How can a small helical binder grip a surface that mixes exposed leucines, methionines and phenylalanines with a run of acidic side chains? Nonpolar groups favor burial, while carboxylates are costly to bury without a polar partner. That is the problem posed by this site on an Antigen I/II N-terminal domain-containing protein from Proteiniclasticum. Every structure here is computed, and every effect on binding comes from a calculation on the interface rather than from an experiment.

The target, possibly a single domain of that protein: MKRKIIAGFMLLLLAFSFGCSKKDEVKEPQEGSPVGTDGEEEESAGPNVDKNLLSVEVTLPPDMAGDLSGFDREVYLKENPDFSDAKVMEDGSLWIKMSRDKHKEMMEEMSESIKETFNELIEGEDTPYIKDIRTSNGYKEVEVYVDRAGYENAFDFSGLTILLSVGFYQTFQGEEVELHLKYMDADTEEIIQESFLPEE

The starting binder, 75 residues that engage it mainly through two helices: NDDEEEEEEDKIMRKKALRIIKKYIKRMFKRVGLGGDDDDFDDEDNPFFSPYMKMAAEFLEEEMERRRRRRRRSQ

The two are predicted to dock like this:
Amino acid sequence: MKRKIIAGFMLLLLAFSFGCSKKDEVKEPQEGSPVGTDGEEEESAGPNVDKNLLSVEVTLPPDMAGDLSGFDREVYLKENPDFSDAKVMEDGSLWIKMSRDKHKEMMEEMSESIKETFNELIEGEDTPYIKDIRTSNGYKEVEVYVDRAGYENAFDFSGLTILLSVGFYQTFQGEEVELHLKYMDADTEEIIQESFLPEE
Amino acid sequence: NDDEEEEEEDKIMRKKALRIIKKYIKRMFKRVGLGGDDDDFDDEDNPFFSPYMKMAAEFLEEEMERRRRRRRRSQ
Repeated sequence: MKRKIIAGFMLLLLAFSFGCSKKDEVKEPQEGSPVGTDGEEEESAGPNVDKNLLSVEVTLPPDMAGDLSGFDREVYLKENPDFSDAKVMEDGSLWIKMSRDKHKEMMEEMSESIKETFNELIEGEDTPYIKDIRTSNGYKEVEVYVDRAGYENAFDFSGLTILLSVGFYQTFQGEEVELHLKYMDADTEEIIQESFLPEE
Repeated sequence: NDDEEEEEEDKIMRKKALRIIKKYIKRMFKRVGLGGDDDDFDDEDNPFFSPYMKMAAEFLEEEMERRRRRRRRSQ
């Protein structure tokens, strides 16, 4: 299990290119218009001001991007207004550009989606043996608290679901995928199963 | 015969789990404008999810093998 999944997941994640085309950008604080910080002045940026210097680029490899033979840049950007540019590369990969602010918003939305997914695993009917999920270190450490008998007799898919969710988050952050996944006995807090992903 | 019956049960559970995993994969990719419309949600053989569905299928095959090993030990 872990070896096959890790190898396939690593191939997909290693094919991601997180080219960050940025200059000496100072960070931008939150709610705009504190004083004195140009990086957060969206209003000083008429359509042609150097906002492009504050961009994040993500490249999805061909096997992640799917069949893009009908790709139309204008249609894609219209349907995805948070992206400032996109194109299909000659190898079939999809290159996407967005502002640092939009990238931050996307990462926050991905984090909320991860939390929703975890809540469905805990409260839903598909994995009734999962009682709690605790995370730390930016989702790099995940503890899944389970009813031991239920977990050991289950056809469990939660490990893959967790890996995909947090791995995508880490990849879009420009980080290497790194997950320490533990299944814990909810009653005794003993470790039932422990994985360090990707497996080397 | 017992092996054939349990293998069929595992295939049914695998198919159900794959459908559930597909839901989560579609959720992730919707944020970047990939993964298609709702019609992809209902098609388990959709080739446009190929890399992730292949990874999911391999994951579930390993779970089937782990379940078979547990059954052998409890006999």

What do the binder edits R27Y, P51Q and E62R do together? Predicted affinity is lower than at the start. R27, in the first helix, had a hydrogen bond to target T117 and a salt bridge to E120, which tyrosine cannot form. P51 and E62 had no steady contacts. Losing the charge may matter, but the variant cannot be placed reliably, so its contacts are unknown.

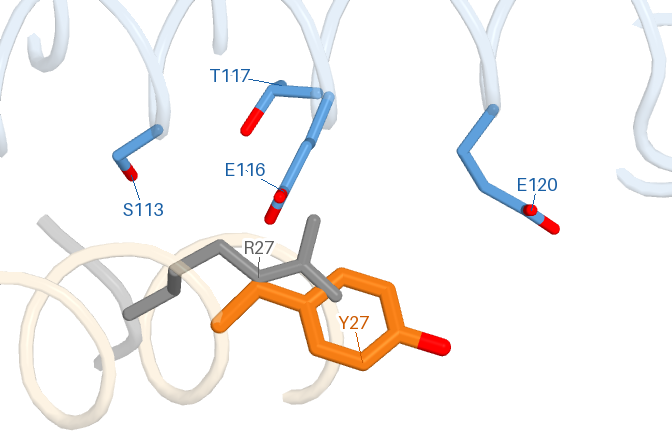
R27Y beside target S113, E116, T117 and E120, with the old side chain gray, the new one orange and target residues blue. The close-ups each come from a single predicted structure, whose polar contacts are dashed; the discussion ignores those that don't recur across predictions.

How does the start respond to I20E, Y24K, Y52V and E62R? The predicted effect is negative, again with no dependable pose. Binder I20 lay against target D126 and F157, Y24 against T117 and T161, and Y52 against M64 and L164. Putting an acid near D126 and removing two rings are plausible costs, though they cannot be separated.

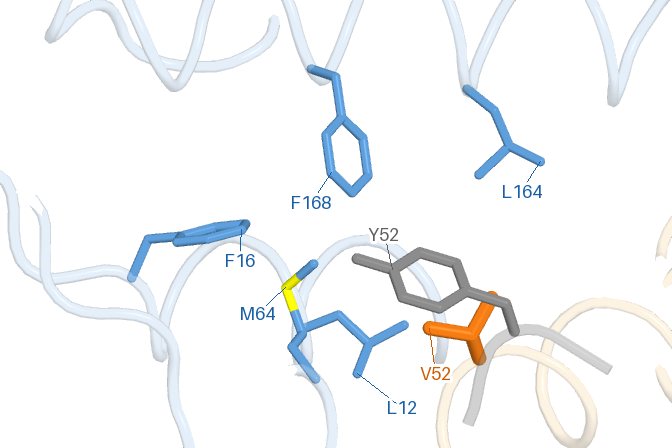
Y52V laid onto the earlier pose, with target L12, F16, M64, L164 and F168.

What about I20R, L34Q, R67P and R70F? These are expected to reduce affinity, and the binding mode is uncertain, so the start remains the best design so far. Loop residue L34 rested on target L94, and R70 hydrogen-bonded to the backbone of target E152. The edits make positions 20 and 34 polar, remove that donor and put proline into the second helix. Any could contribute.

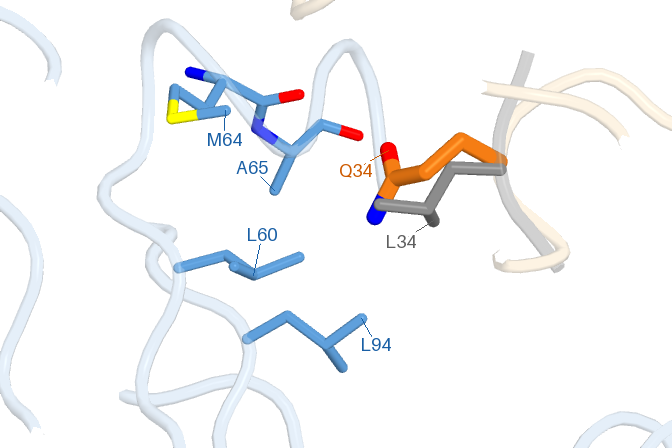
L34Q laid onto the earlier pose, with target L60, M64, A65 and L94.

What does P51A do alone? It brings a large predicted gain and is carried forward. The proline, in the second helix, had no steady contact, and alanine only grazes target D63, M64 and G66. The pose shifts, however: binder K23 gains a salt bridge to target D126, and Y24 trades its hydrogen bond to E120 for packing against E120 and L121. Alanine restores a backbone NH and favors helices, so the benefit probably comes from how the binder sits as a whole.

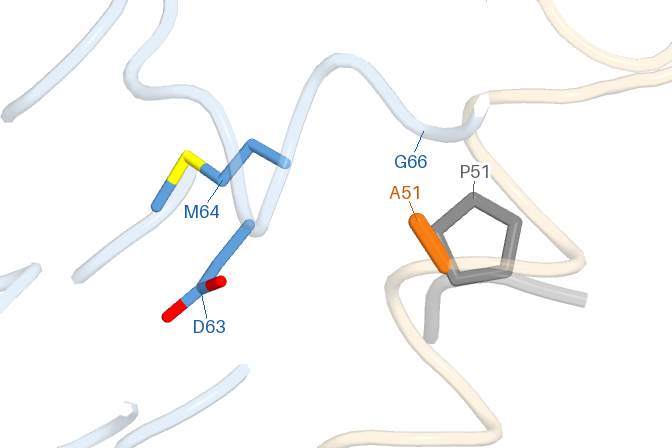
P51A near target D63, M64 and G66, with the old binder laid onto the new pose.

With A51 in place, what follows from M28Q, R31N, M55N and E58F? The modelled interaction gets weaker. Q28 hydrogen-bonds to the backbone of target S165 but gives up methionine's contact with F168. N31 loses the salt bridges to target E109 and E116, N55 only brushes F9 and D63, and F58 finds no steady partner. One new hydrogen bond apparently cannot repay the lost packing and charge pairing.

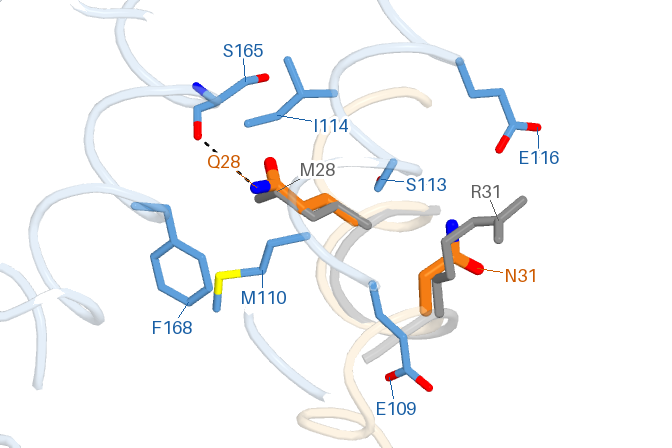
M28Q and R31N with target E109, M110, S113, I114, E116, S165 and F168.

What happens with A56E? Predicted affinity is far lower. The alanine, in the second helix, lightly touched target L160 and L164. Glutamate presses against both, the pose moves, and binder Y52 loses target M64. Crowding a carboxylate against two leucines, with nothing to replace its water, is the likely penalty.

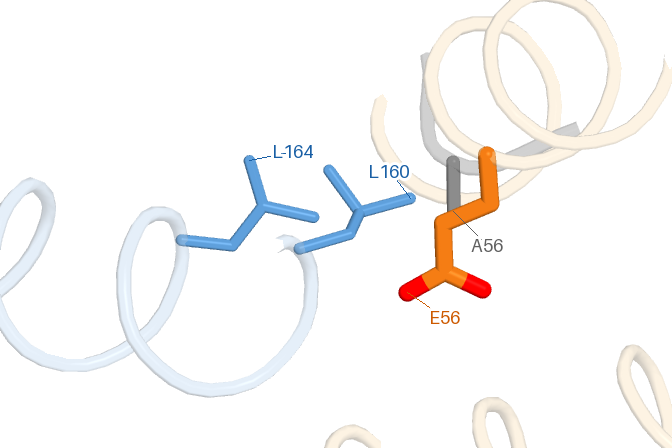
A56E beside target L160 and L164.

How do N1S, Y24F, V32A and M55I fare? They are expected to enhance affinity, and all are kept. F24 retains the ring's packing on target T117, E120, L121 and T161 while losing a hydrogen bond to D126, so the hydroxyl seems dispensable. A32 keeps only target M110, I55 makes glancing contacts, and S1 has no steady ones. Elsewhere, binder K16 replaces K23 as the partner of target D126, and M28 gains a backbone hydrogen bond to S113. No single edit can take the credit.

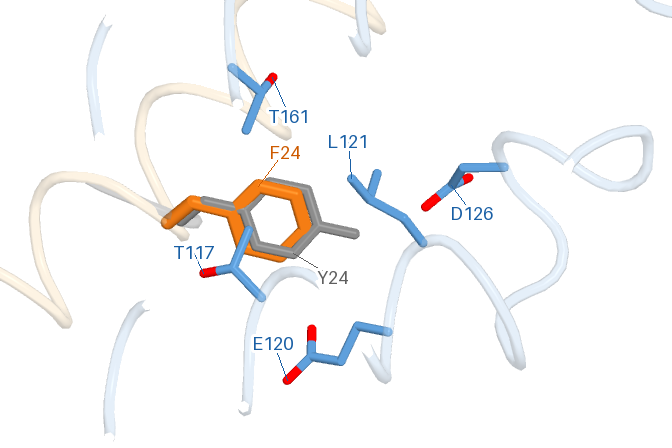
Y24F among target T117, E120, L121, D126 and T161.

What comes of adding D10E, F24L and Y52M? The result is a predicted loss. L24 reaches target L164 but leaves E120 and L121. M52 keeps M64 while losing tyrosine's packing and backbone hydrogen bonds with target L164 and F168. E10 drops its contact with target F155. Both aromatic positions appear to be less well filled by aliphatic side chains.

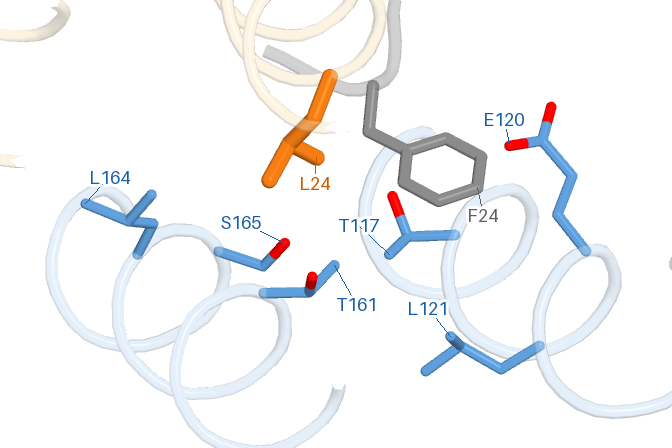
F24L with target T117, E120, L121, T161, L164 and S165.

And if D10E comes with G35M and R67E instead? The predicted effect is positive, giving a new best design so far. E10 again leaves target F155, loop residue M35 has no steady contact, and E67 lies against F155 as arginine did. These contacts do not explain the gain, although elsewhere binder F48 picks up target F83 and A56 settles against L164. This also suggests that D10E was not the main cause of the previous loss.

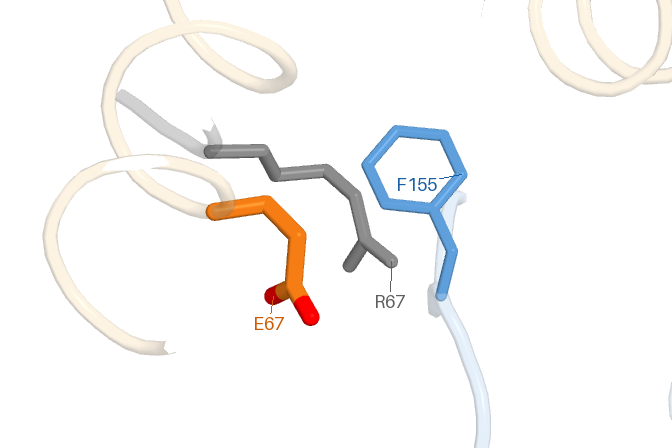
R67E beside target F155, with the old binder laid onto the new pose.

Building on that, what do I20Y, R27Y, R31S and E58I yield? The modelled interaction gets much weaker, and the pose shifts. Binder R27 had bridged to target E116 and E120, and R31 to E109 and E116. Y27 and S31 offer hydrogen bonds instead, probably poor substitutes on such an acidic helix. Y20 exchanges target F157 for L121, and I58 meets I5.

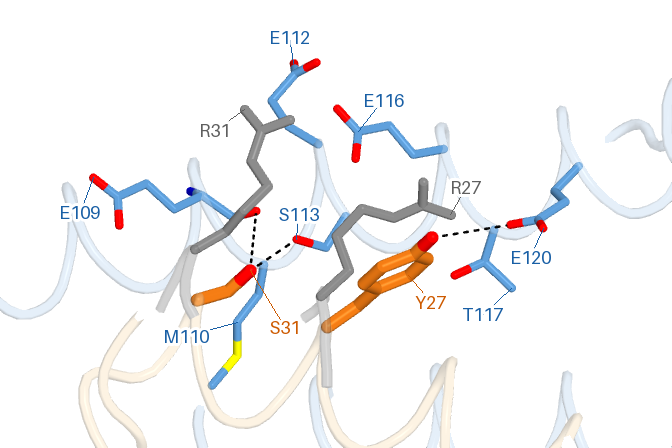
R31S and R27Y with target E109, M110, E112, S113, E116, T117 and E120.

Does I25L make a difference? Predicted affinity is about the same, and isoleucine stays. Both side chains pack from the first helix onto target L164, so this contact seems to accept either branching pattern.

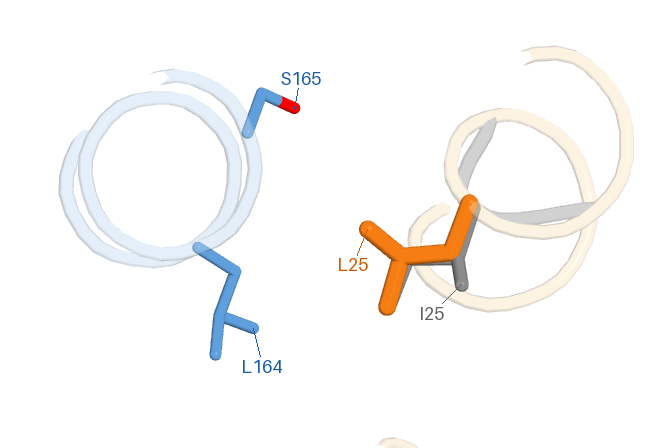
I25L beside target L164 and S165.

What is the effect of I20W, F29W and A51Y? It is a large predicted loss. W20 adds target E120 and L121 to its contacts and hydrogen-bonds to D126, but binder F24 loses those same E120 and L121 contacts. W29 still lies on target F168, and Y51 touches D63 as well as M64. The extra bulk may displace useful packing rather than add to it.

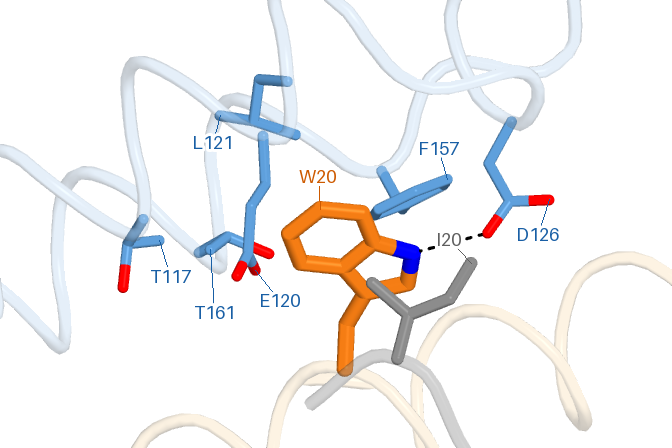
I20W among target T117, E120, L121, D126, F157 and T161.

Where do A17H, R31T, F48W and R66Y lead? They are expected to reduce affinity sharply. T31 hydrogen-bonds to target S113 but forfeits arginine's salt bridges. W48 keeps target L60, exchanging F83 and L94 for P61 and F172. H17 adds target F155, and Y66 skims K2 and R3. Binder M28 also loses S113 and S165, so both lost charge and disturbed packing could be responsible.

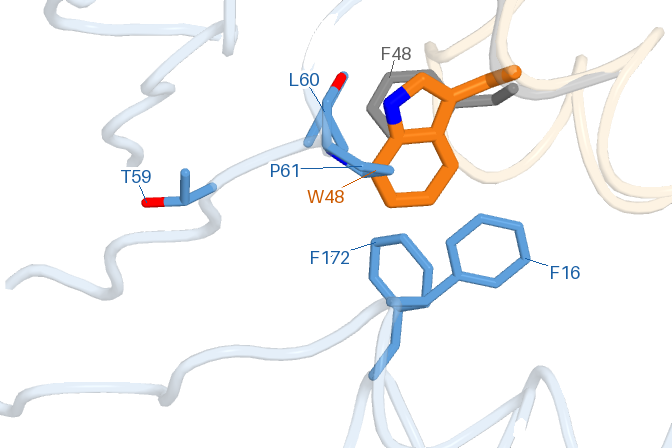
F48W with target F16, T59, L60, P61 and F172, the old binder laid onto the new pose.

How do R19K, I20V, R27Q and R31Y compare with the best design so far? Predicted affinity is lower. V20 preserves the contacts with target D126 and F157, while K19 loses only a faint touch. Q27 hydrogen-bonds to target T117 and Y31 lies along E109, E112 and S113, but neither can form a salt bridge. Removing those charges is the likeliest cause.

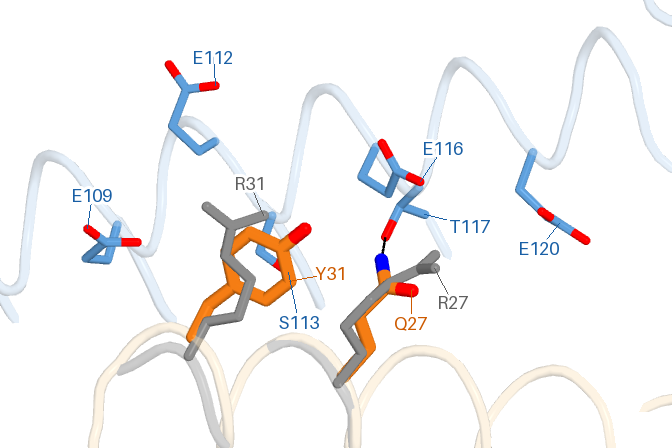
R31Y and R27Q with target E109, E112, S113, E116, T117 and E120.

What does F59V do in the second helix? The modelled interaction is essentially unchanged, and the edit is not kept. Phenylalanine touched target F9, L160 and L163, whereas valine keeps L160 and meets L13 and L14. New nonpolar contacts may offset those lost with the ring.

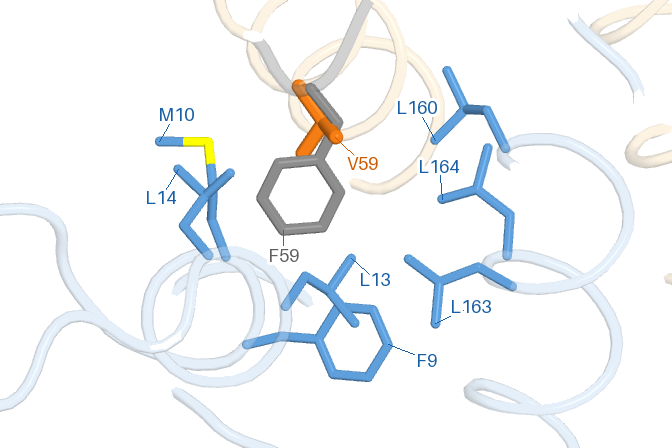
F59V with target F9, M10, L13, L14, L160, L163 and L164.

What about M13N in the first helix? There is no appreciable predicted gain or loss, so methionine remains. Asparagine still touches target F155, although binder L60 and E67 no longer do. This edge of the site appears forgiving.

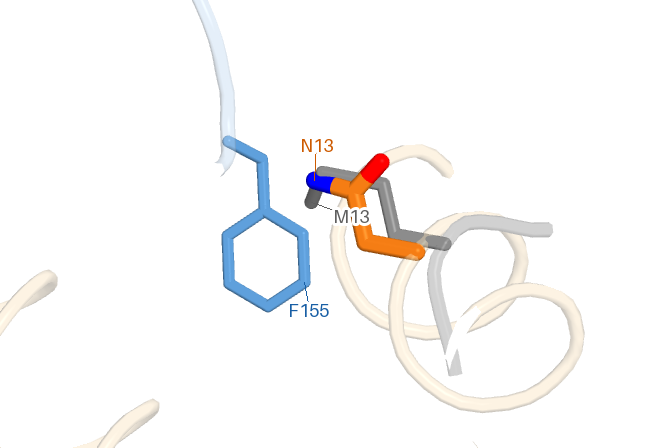
M13N beside target F155.

The best design overall carries N1S, D10E, Y24F, V32A, G35M, P51A, M55I and R67E. Its modelled interface is confident, and its predicted affinity is far higher than at the start.

Its sequence: SDDEEEEEEEKIMRKKALRIIKKFIKRMFKRAGLMGDDDDFDDEDNPFFSAYMKIAAEFLEEEMERERRRRRRSQ

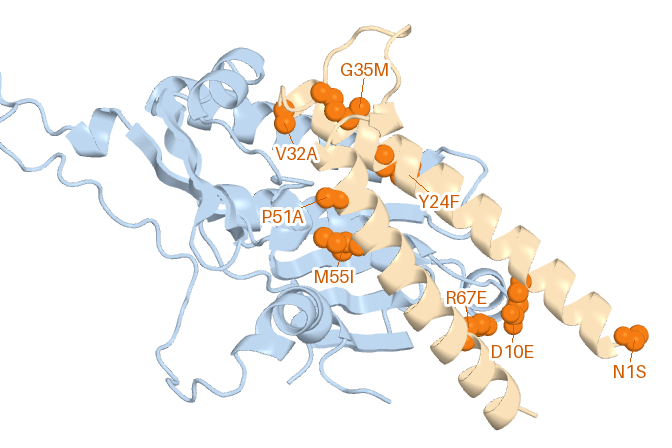
The final complex, with the target pale blue, the binder pale orange and side chains that differ from the start as orange spheres.

For this target, the predictions favor positive charge along the acidic helix, with binder K23, R27 and R31 facing target E109, E116 and E120. Beside it, they favor close nonpolar packing: binder I20 on target F157, F24 on L121 and T161, M28 and F29 on F168, F48 on L60, F83 and L94, and Y52 on M64 and L164. Support for these choices comes from contacts and combined edits. The firmest evidence, from single edits, favors alanine over proline at binder position 51 and over glutamate at 56, while positions 13, 25 and 59 tolerate the replacements tried. The predictions argue against placing an acid on the target's leucines and, less directly, against neutral residues at binder positions 27 and 31, losing the rings at 24 and 52, or adding bulky rings where packing is already established.